A loop tyrosine, ringed by binder side chains, is the landmark of this site on a glutaredoxin family protein from Chloroflexota. The binder is a nanobody. Every structure and binding verdict here comes from computation, not experiment.

Target sequence: MAQDHLVSGEASLTAMQVFVYSKPDCHLCDELKAELAVLQAEVDFTWVERNILEDPALYERFRYLIPVLEIPNGPLLYPPHDRGQLREALLAAQESGNTR

Starting nanobody: EVQLVESGGGLVQAGGSLRLFCAASGFTGPPDFVAWLRQAPGKRREWVAYIIIDGISNYADSVRDRFTISRDNAKNTVSLQMNSLKPEDTAIYFCAAIDGDDFHYYGDDDSYNHWGQGTQVTVSS

Co-folded model of the target and the binder:
């Protein structure tokens, strides 16, 4: 019995979940996470950190590019990360999710 | 032996364009990660753009929308198209590469295993 209330006239307001690909002892990764924490006051989202050292496929894909921000149904964002660019991407993805 | 050789530098008026080339030789295959960095007189070297072997690229904010990095893996070259040049773009431009399995960051000079000798770009008013 799944809770399927998508047709009940009340849209799901679950915060958008994004992914941060990182590793331990990564100052650029810490900087991105600090920026995301600030942006959570402005945009309704949560984020999950993925350590690329724990997954060989993630390591091969992102080892030159960490920290990477993945926005579901949106872009992969690569360094350098700017707060304005992050805000715009998060808002755009939130808008797309809300309208569909 | 591994070499990176820059070319295409020169003197150009503000608003003009130049295309820089970085020829890589002696590598087993195309380098995984190639960047352009620049050093203006009296300043620290700064990152300009990077491109990885599968074509993902990015730019410093000061050059975004004016510069385009691209690569030709068959010719083992990377180029930097520089449009709408400004006097503040005056610098020695270096091609640099990361080749190996270590973790690397585009902004950390110590991450680059290989450096070219640089090519001068001078933008006059």
């Amino acid at each position: 019995m799944a809770q399927d209330h998508l047709v009940s006239g009340e849209a799901s307001l679950t915060a958008m979940q994004v992914f941060v690909y990182s590793k331990p002892d990564c100052h650029l990764c810490d900087e991105l996470k600090a920026e995301l924490a600030v942006l959570q006051a402005e945009v309704d989202f949560t984020w999950v950190e993925r350590n690329i050292l724990e997954d060989p496929a993630l390591y091969e894909r992102f080892r030159y590019l960490i920290p990477v921000l993945e926005i579901p149904n949106g872009p992969l964002l690569y360094p350098p990360h700017d707060r304005g660019q992050l805000r715009e991407a998060l808002l755009a993805a939130q808008e797309s999710g809300n309208t569909r | 032996e591994v070499q990176l050789v820059e070319s295409g530098g020169g003197l150009v008026q503000a608003g003009g364009s130049l295309r820089l080339f970085c020829a890589a030789s002696g590598f087993t295959g195309p380098p995984d990660f190639v960047a352009w960095l620049r050093q203006a007189p009296g300043k620290r070297r700064e990152w300009v753009a990077y491109i990885i072997i599968d074509g993902i690229s990015n730019y410093a904010d000061s050059v975004r929308d004016r510069f385009t990095i691209s690569r030709d893996n068959a010719k083992n070259t990377v180029s930097l198209q520089m449009n709408s040049l400004k006097p503040e773009d005056t610098a020695i431009y270096f091609c640099a590469a990361i080749d190996g399995d270590d973790f690397h960051y585009y902004g950390d000079d110590d991450s680059y295993n290989h450096w070219g000798q640089g090519t001068q770009v001078t933008v006059s008013s």

Numbering is sequential along each chain, not by an antibody scheme, and residues are the binder's unless marked as target. The tyrosine, target Y64, initially meets D32 and F33 of CDR1 and I98, G100 and H104 of CDR3, while CDR2 covers target L65 and Y78 to P80. Each trial alters the working design, the best so far.

What does I52T/I98L do to the starting nanobody? Predicted binding is improved, and both swaps enter the working design. The smaller, polar T52 still rests against target L65, and L98 against target Y64, while F103 loses contact with target I52, L53 and Y59. A subtly better fit is possible, but the contacts do not explain the gain.

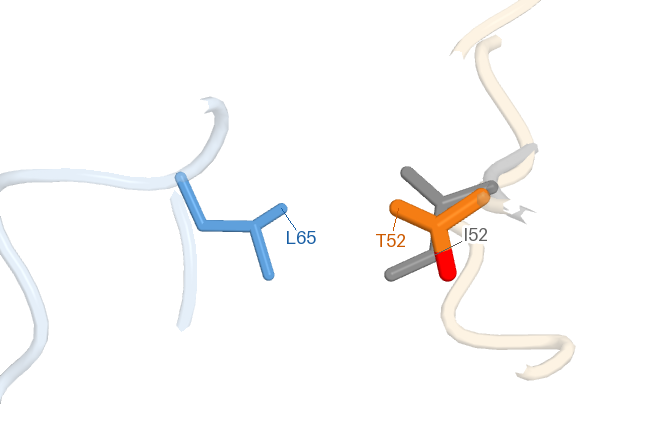
I52T beside target L65, with the old side chain gray, the new one orange and the target blue. These views use one predicted model apiece and draw its polar contacts as dashes; a bond that most other predictions lack is treated as absent in the text.

How does D99V/D101W fare in CDR3? It is predicted to impair binding and is dropped. V99 loses a faint touch on target Y64. W101 only grazes that ring and gives up the aspartate's hydrogen bond to target Y59. New bonds from D32 to target Y64 and D102 to target Y59 apparently fail to compensate.

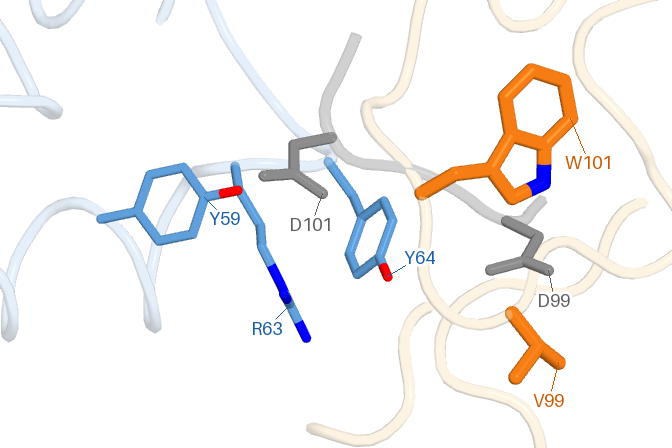
D99V/D101W with target Y59, R63 and Y64.

What about Y50K/N58D/D101W? Predicted binding is greatly reduced, so the working design stands. Y50 and N58 had hydrogen-bonded to the target backbone around P79, and D101 to target Y59. Burying new charges there may be costly, but the variant cannot be placed reliably, so its contacts are unknown.

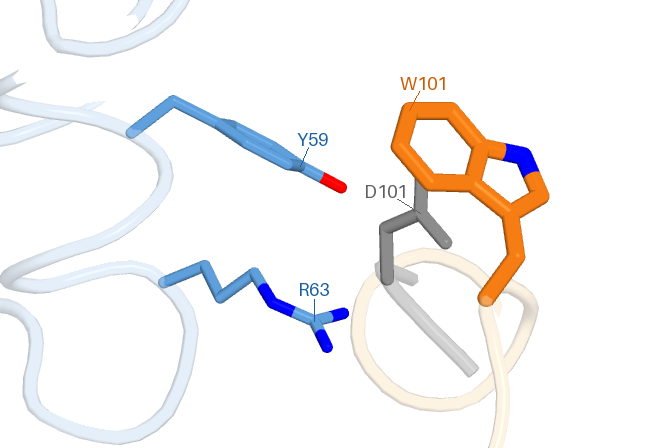
D101W laid onto the earlier design's pose, near target Y59 and R63.

What follows from D32W/N58V? Predicted binding is sharply reduced, and neither swap stays. W32 lies against target Y64 and L65 but forfeits a salt bridge to target R63. The valine side chain cannot repeat the asparagine's hydrogen bonds to the backbone of target Y78 and P79. Losing polar pairings in both places may outweigh the added packing.

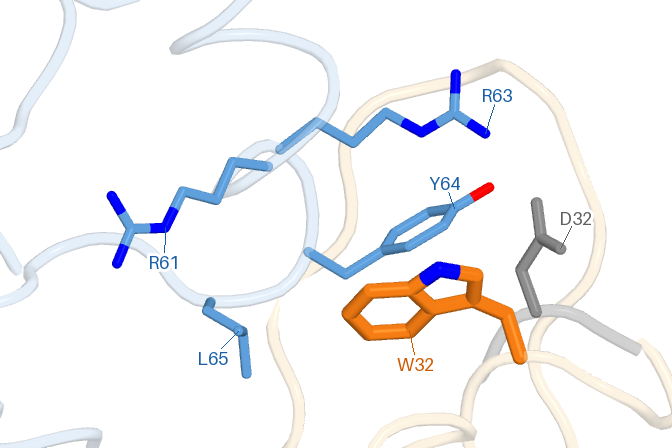
D32W among target R61, R63, Y64 and L65.

How does CDR3 respond to G100V? The swap is predicted to impair binding and is discarded. G100 only brushes target Y64 in the working design, whereas V100 makes a backbone hydrogen bond to it, so contacts offer no explanation. The loop may need glycine's flexibility.

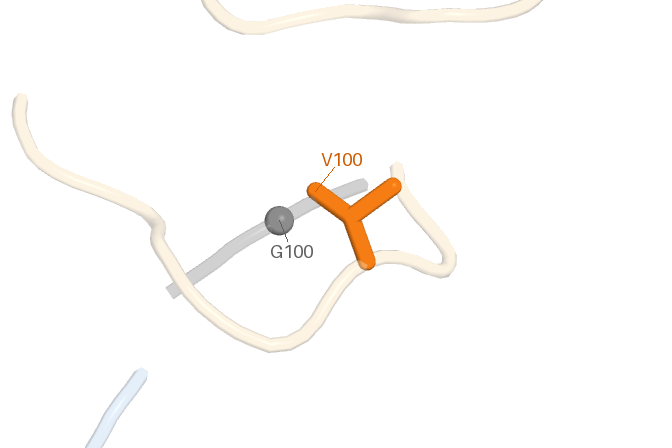
G100V in the binder's CDR3.

What comes of V34A/D102H/N113D? Predicted binding is improved, and all three carry forward. D102 had no lasting target contact, but H102 makes a backbone hydrogen bond to target Y59. G100 gains one to target R63, and F103 regains target I52 and L53, suggesting a better seated CDR3. A34 and D113 stay off the target but could help indirectly, so no single swap earns the credit.

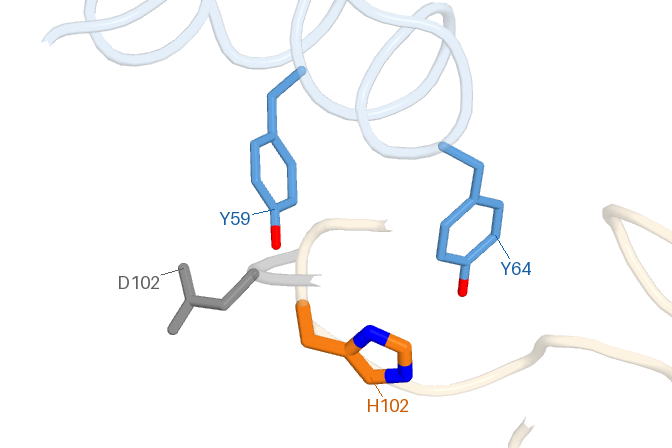
D102H near target Y59 and Y64, with the old binder laid onto the new pose.

Where does L98V/Y106R lead? It is predicted to impair binding severely and is set aside. V98 still meets target Y64, but R106 abandons the tyrosine's packing against target P79 and P80 and merely skims target L28. Aromatic rings stack well on prolines, making this the likelier cause.

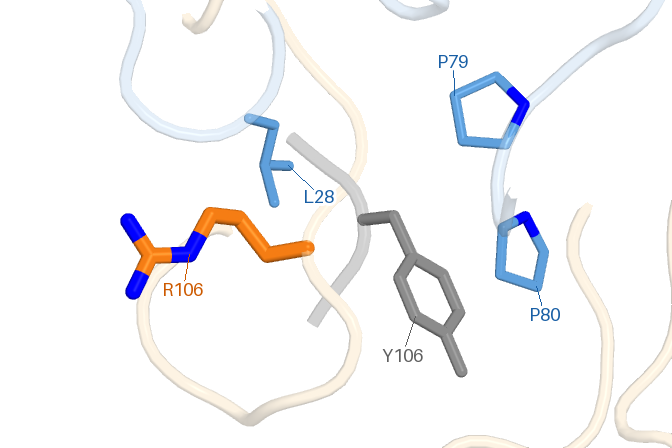
Y106R with target L28, P79 and P80.

What is the effect of G107D? It is predicted to improve binding and joins the working design. Where glycine made no stable contact, aspartate lightly touches target H27 and L28. A close approach between like charges, D32 and target E60, also disappears. Either change might contribute, though the new contact is faint.

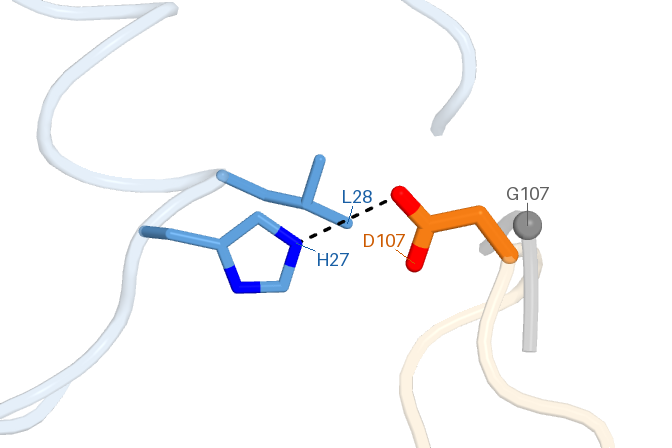
G107D beside target H27 and L28.

What if L98I/H102D restores two starting residues? Predicted binding is reduced, so L98 and H102 stay. I98 scarcely reaches target Y64, and the backbone bond at 102 moves from target Y59 to target R63. The D101 side chain also lets go of target Y59, suggesting a looser hold on both tyrosines.

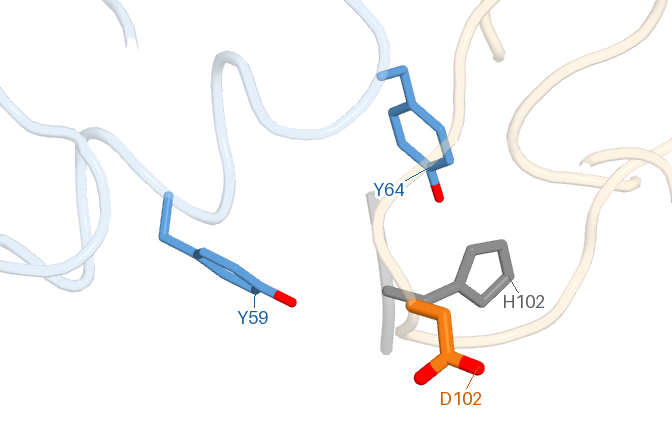
H102D with target Y59 and Y64.

How does H102D/Y105H/D107F compare? Predicted binding is greatly reduced, and the set is dropped. Y105 had hydrogen-bonded to target K23 and nestled against target C26, L28 and I66, while the smaller histidine just grazes that leucine. D102 loses the bond to target Y59. F107 finds target P79, seemingly too little to offset these losses.

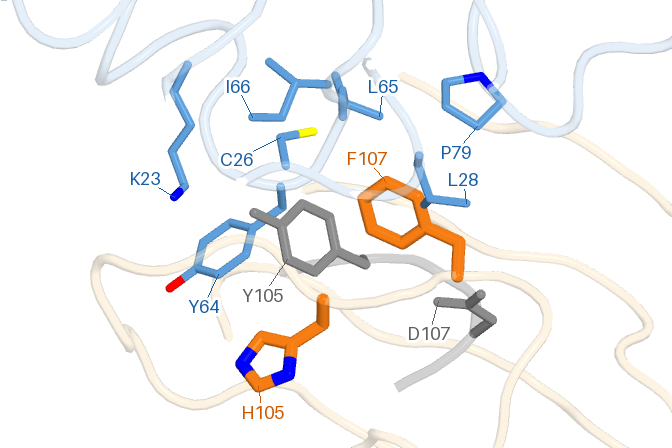
Y105H/D107F amid target K23, C26, L28, I66 and P79.

What happens with L98F/D107R? The pair is predicted to impair binding and is not kept. R107 forms a salt bridge with target E31, and F98 stays against target Y64. However, G100 loses its bond to that tyrosine and D101 its hold on target Y59. The bulkier residues may displace the loop.

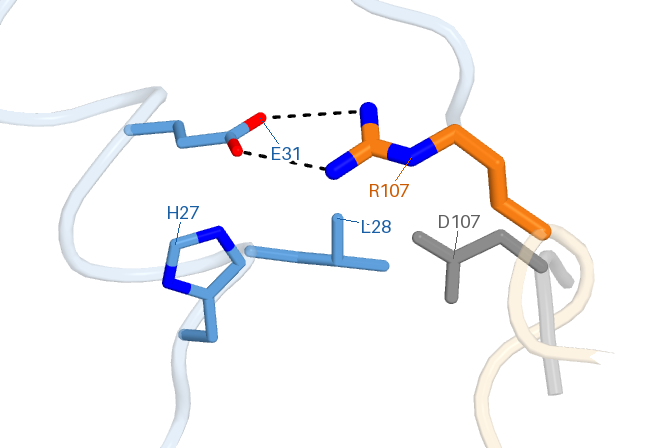
D107R with target H27, L28 and E31.

And F33L, in CDR1? Predicted binding is reduced, so F33 remains. Leucine still contacts target Y64, but CDR3 trades partners: D101 gains a salt bridge to target R63, while G100 and Y105 lose hydrogen bonds to target Y64 and K23, respectively. A flat ring probably supports target Y64 better.

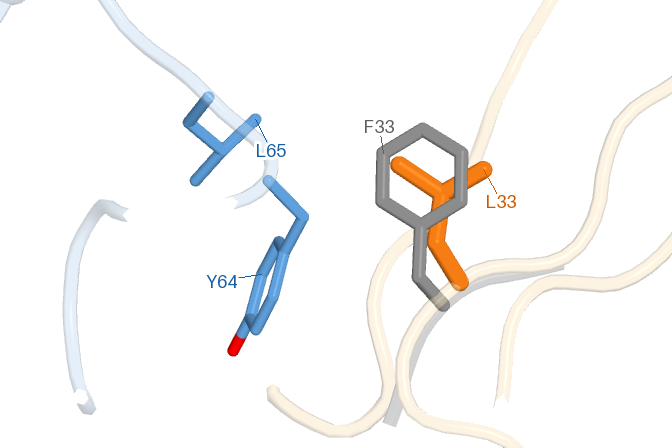
F33L beside target Y64 and L65.

What does T52I/N58Q/H104G bring? Predicted binding is essentially unchanged, and the working design stands. I52 still meets target L65. Q58 keeps target P80 but loses the asparagine's hydrogen bonds, and G104 leaves target Y64 while retaining its backbone bond with target R63. The lost contacts seem dispensable here, unless the swaps offset one another.

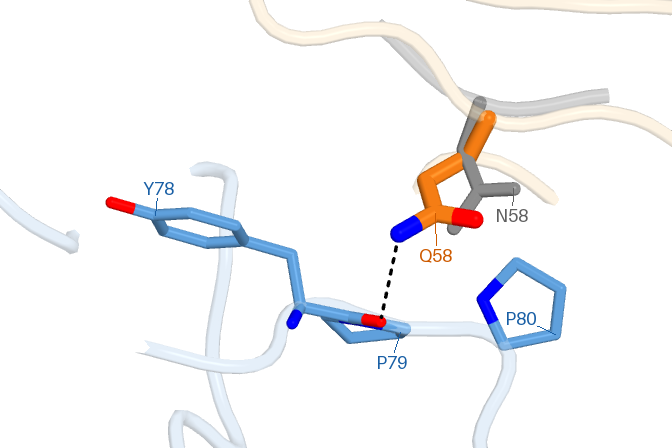
N58Q with target Y78, P79 and P80.

How does L98V behave alone? It leaves predicted binding about the same and is not adopted. Valine still reaches target Y64, so a smaller hydrophobic residue appears sufficient. This points to Y106R as the main liability in the earlier pairing, although that trial lacked D107.

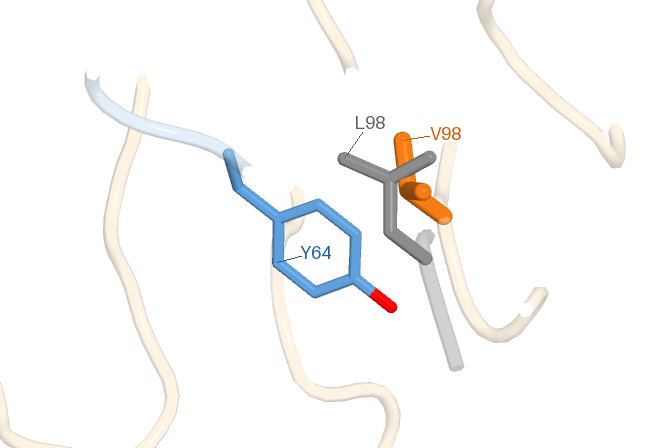
L98V next to target Y64.

What results from H104M/Y105D? Predicted binding is reduced, and both are discarded. M104 touches target Y64 but lacks the backbone bond with target R63. D105 bonds to target H27 and keeps target L28, yet loses target K23, C26 and I66. A short, charged side chain probably suits this largely nonpolar patch poorly.

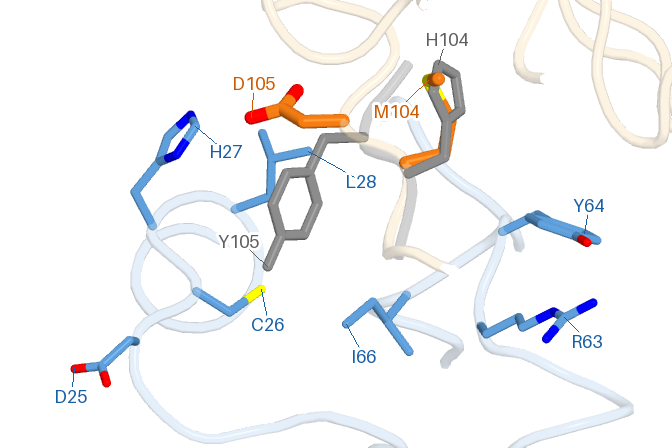
H104M/Y105D among target C26, H27, L28, R63, Y64 and I66.

How about L98I/D107T? It is predicted to impair binding strongly, so neither carries forward. I98 still lies against target Y64, while T107 has no steady partner. G100 and H104 lose their backbone bonds with target R63, hinting at a shifted loop, though the contacts hardly explain so large a drop.

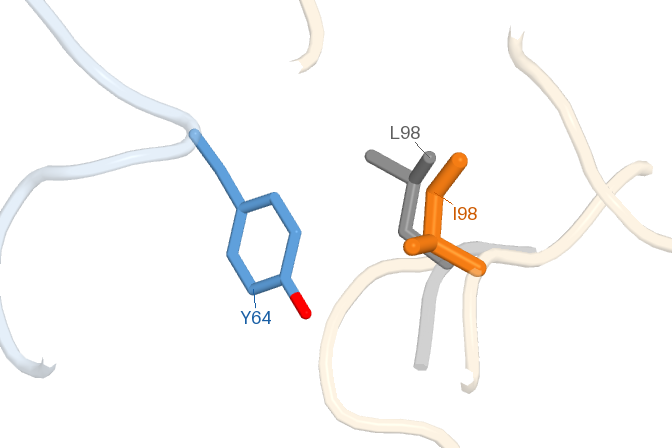
L98I next to target Y64.

What does I53S do in CDR2? Predicted binding is about unchanged, and I53 is retained. Neither side chain makes lasting contact with the target, which probably explains the tolerance. D32 again nears target E60, without evident cost.

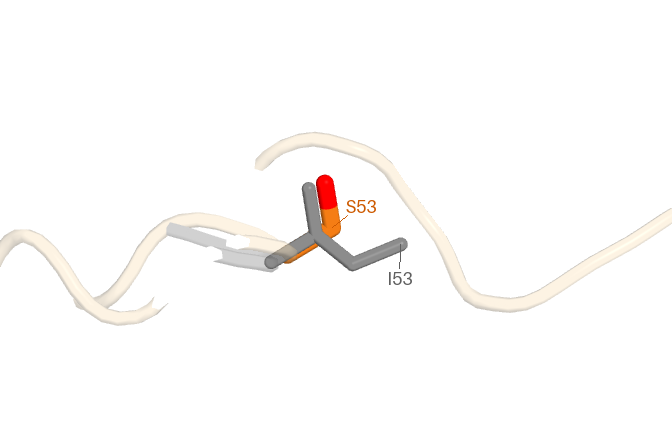
I53S in the binder's CDR2.

The best design overall carries V34A/I52T/I98L/D102H/G107D/N113D. Its predicted binding is greatly improved over the start, and its interface is modelled with confidence.

Final nanobody: EVQLVESGGGLVQAGGSLRLFCAASGFTGPPDFAAWLRQAPGKRREWVAYITIDGISNYADSVRDRFTISRDNAKNTVSLQMNSLKPEDTAIYFCAALDGDHFHYYDDDDSYDHWGQGTQVTVSS

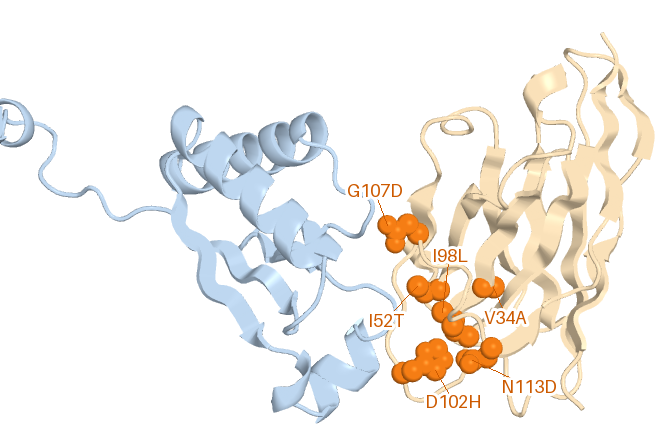
The final complex, with the target pale blue, the binder pale orange and side chains that differ from the start as orange spheres.

The predictions favor aromatic side chains across this site: F33 against target Y64, Y105 against target C26, L28 and I66, and Y106 over target P79 and P80. F103, never swapped, spans a patch including target I52, L53 and Y59. They also favor glycine at 100, aspartate at 107, and D101 with H102 holding target Y59, though that pair is varied only alongside other swaps. Leucine or valine serves at 98, while Y50 and a neutral amide at 58 accompany the best predictions along target Y78 to P80.

They disfavor leucine at 33 and valine at 100. With less certainty about individual blame, they also disfavor replacing the tyrosines at 105 or 106, tryptophan at 32 or 101, and charges at 50 and 58. A new salt bridge or hydrogen bond is no assurance of better predicted binding when CDR3 loses its other contacts.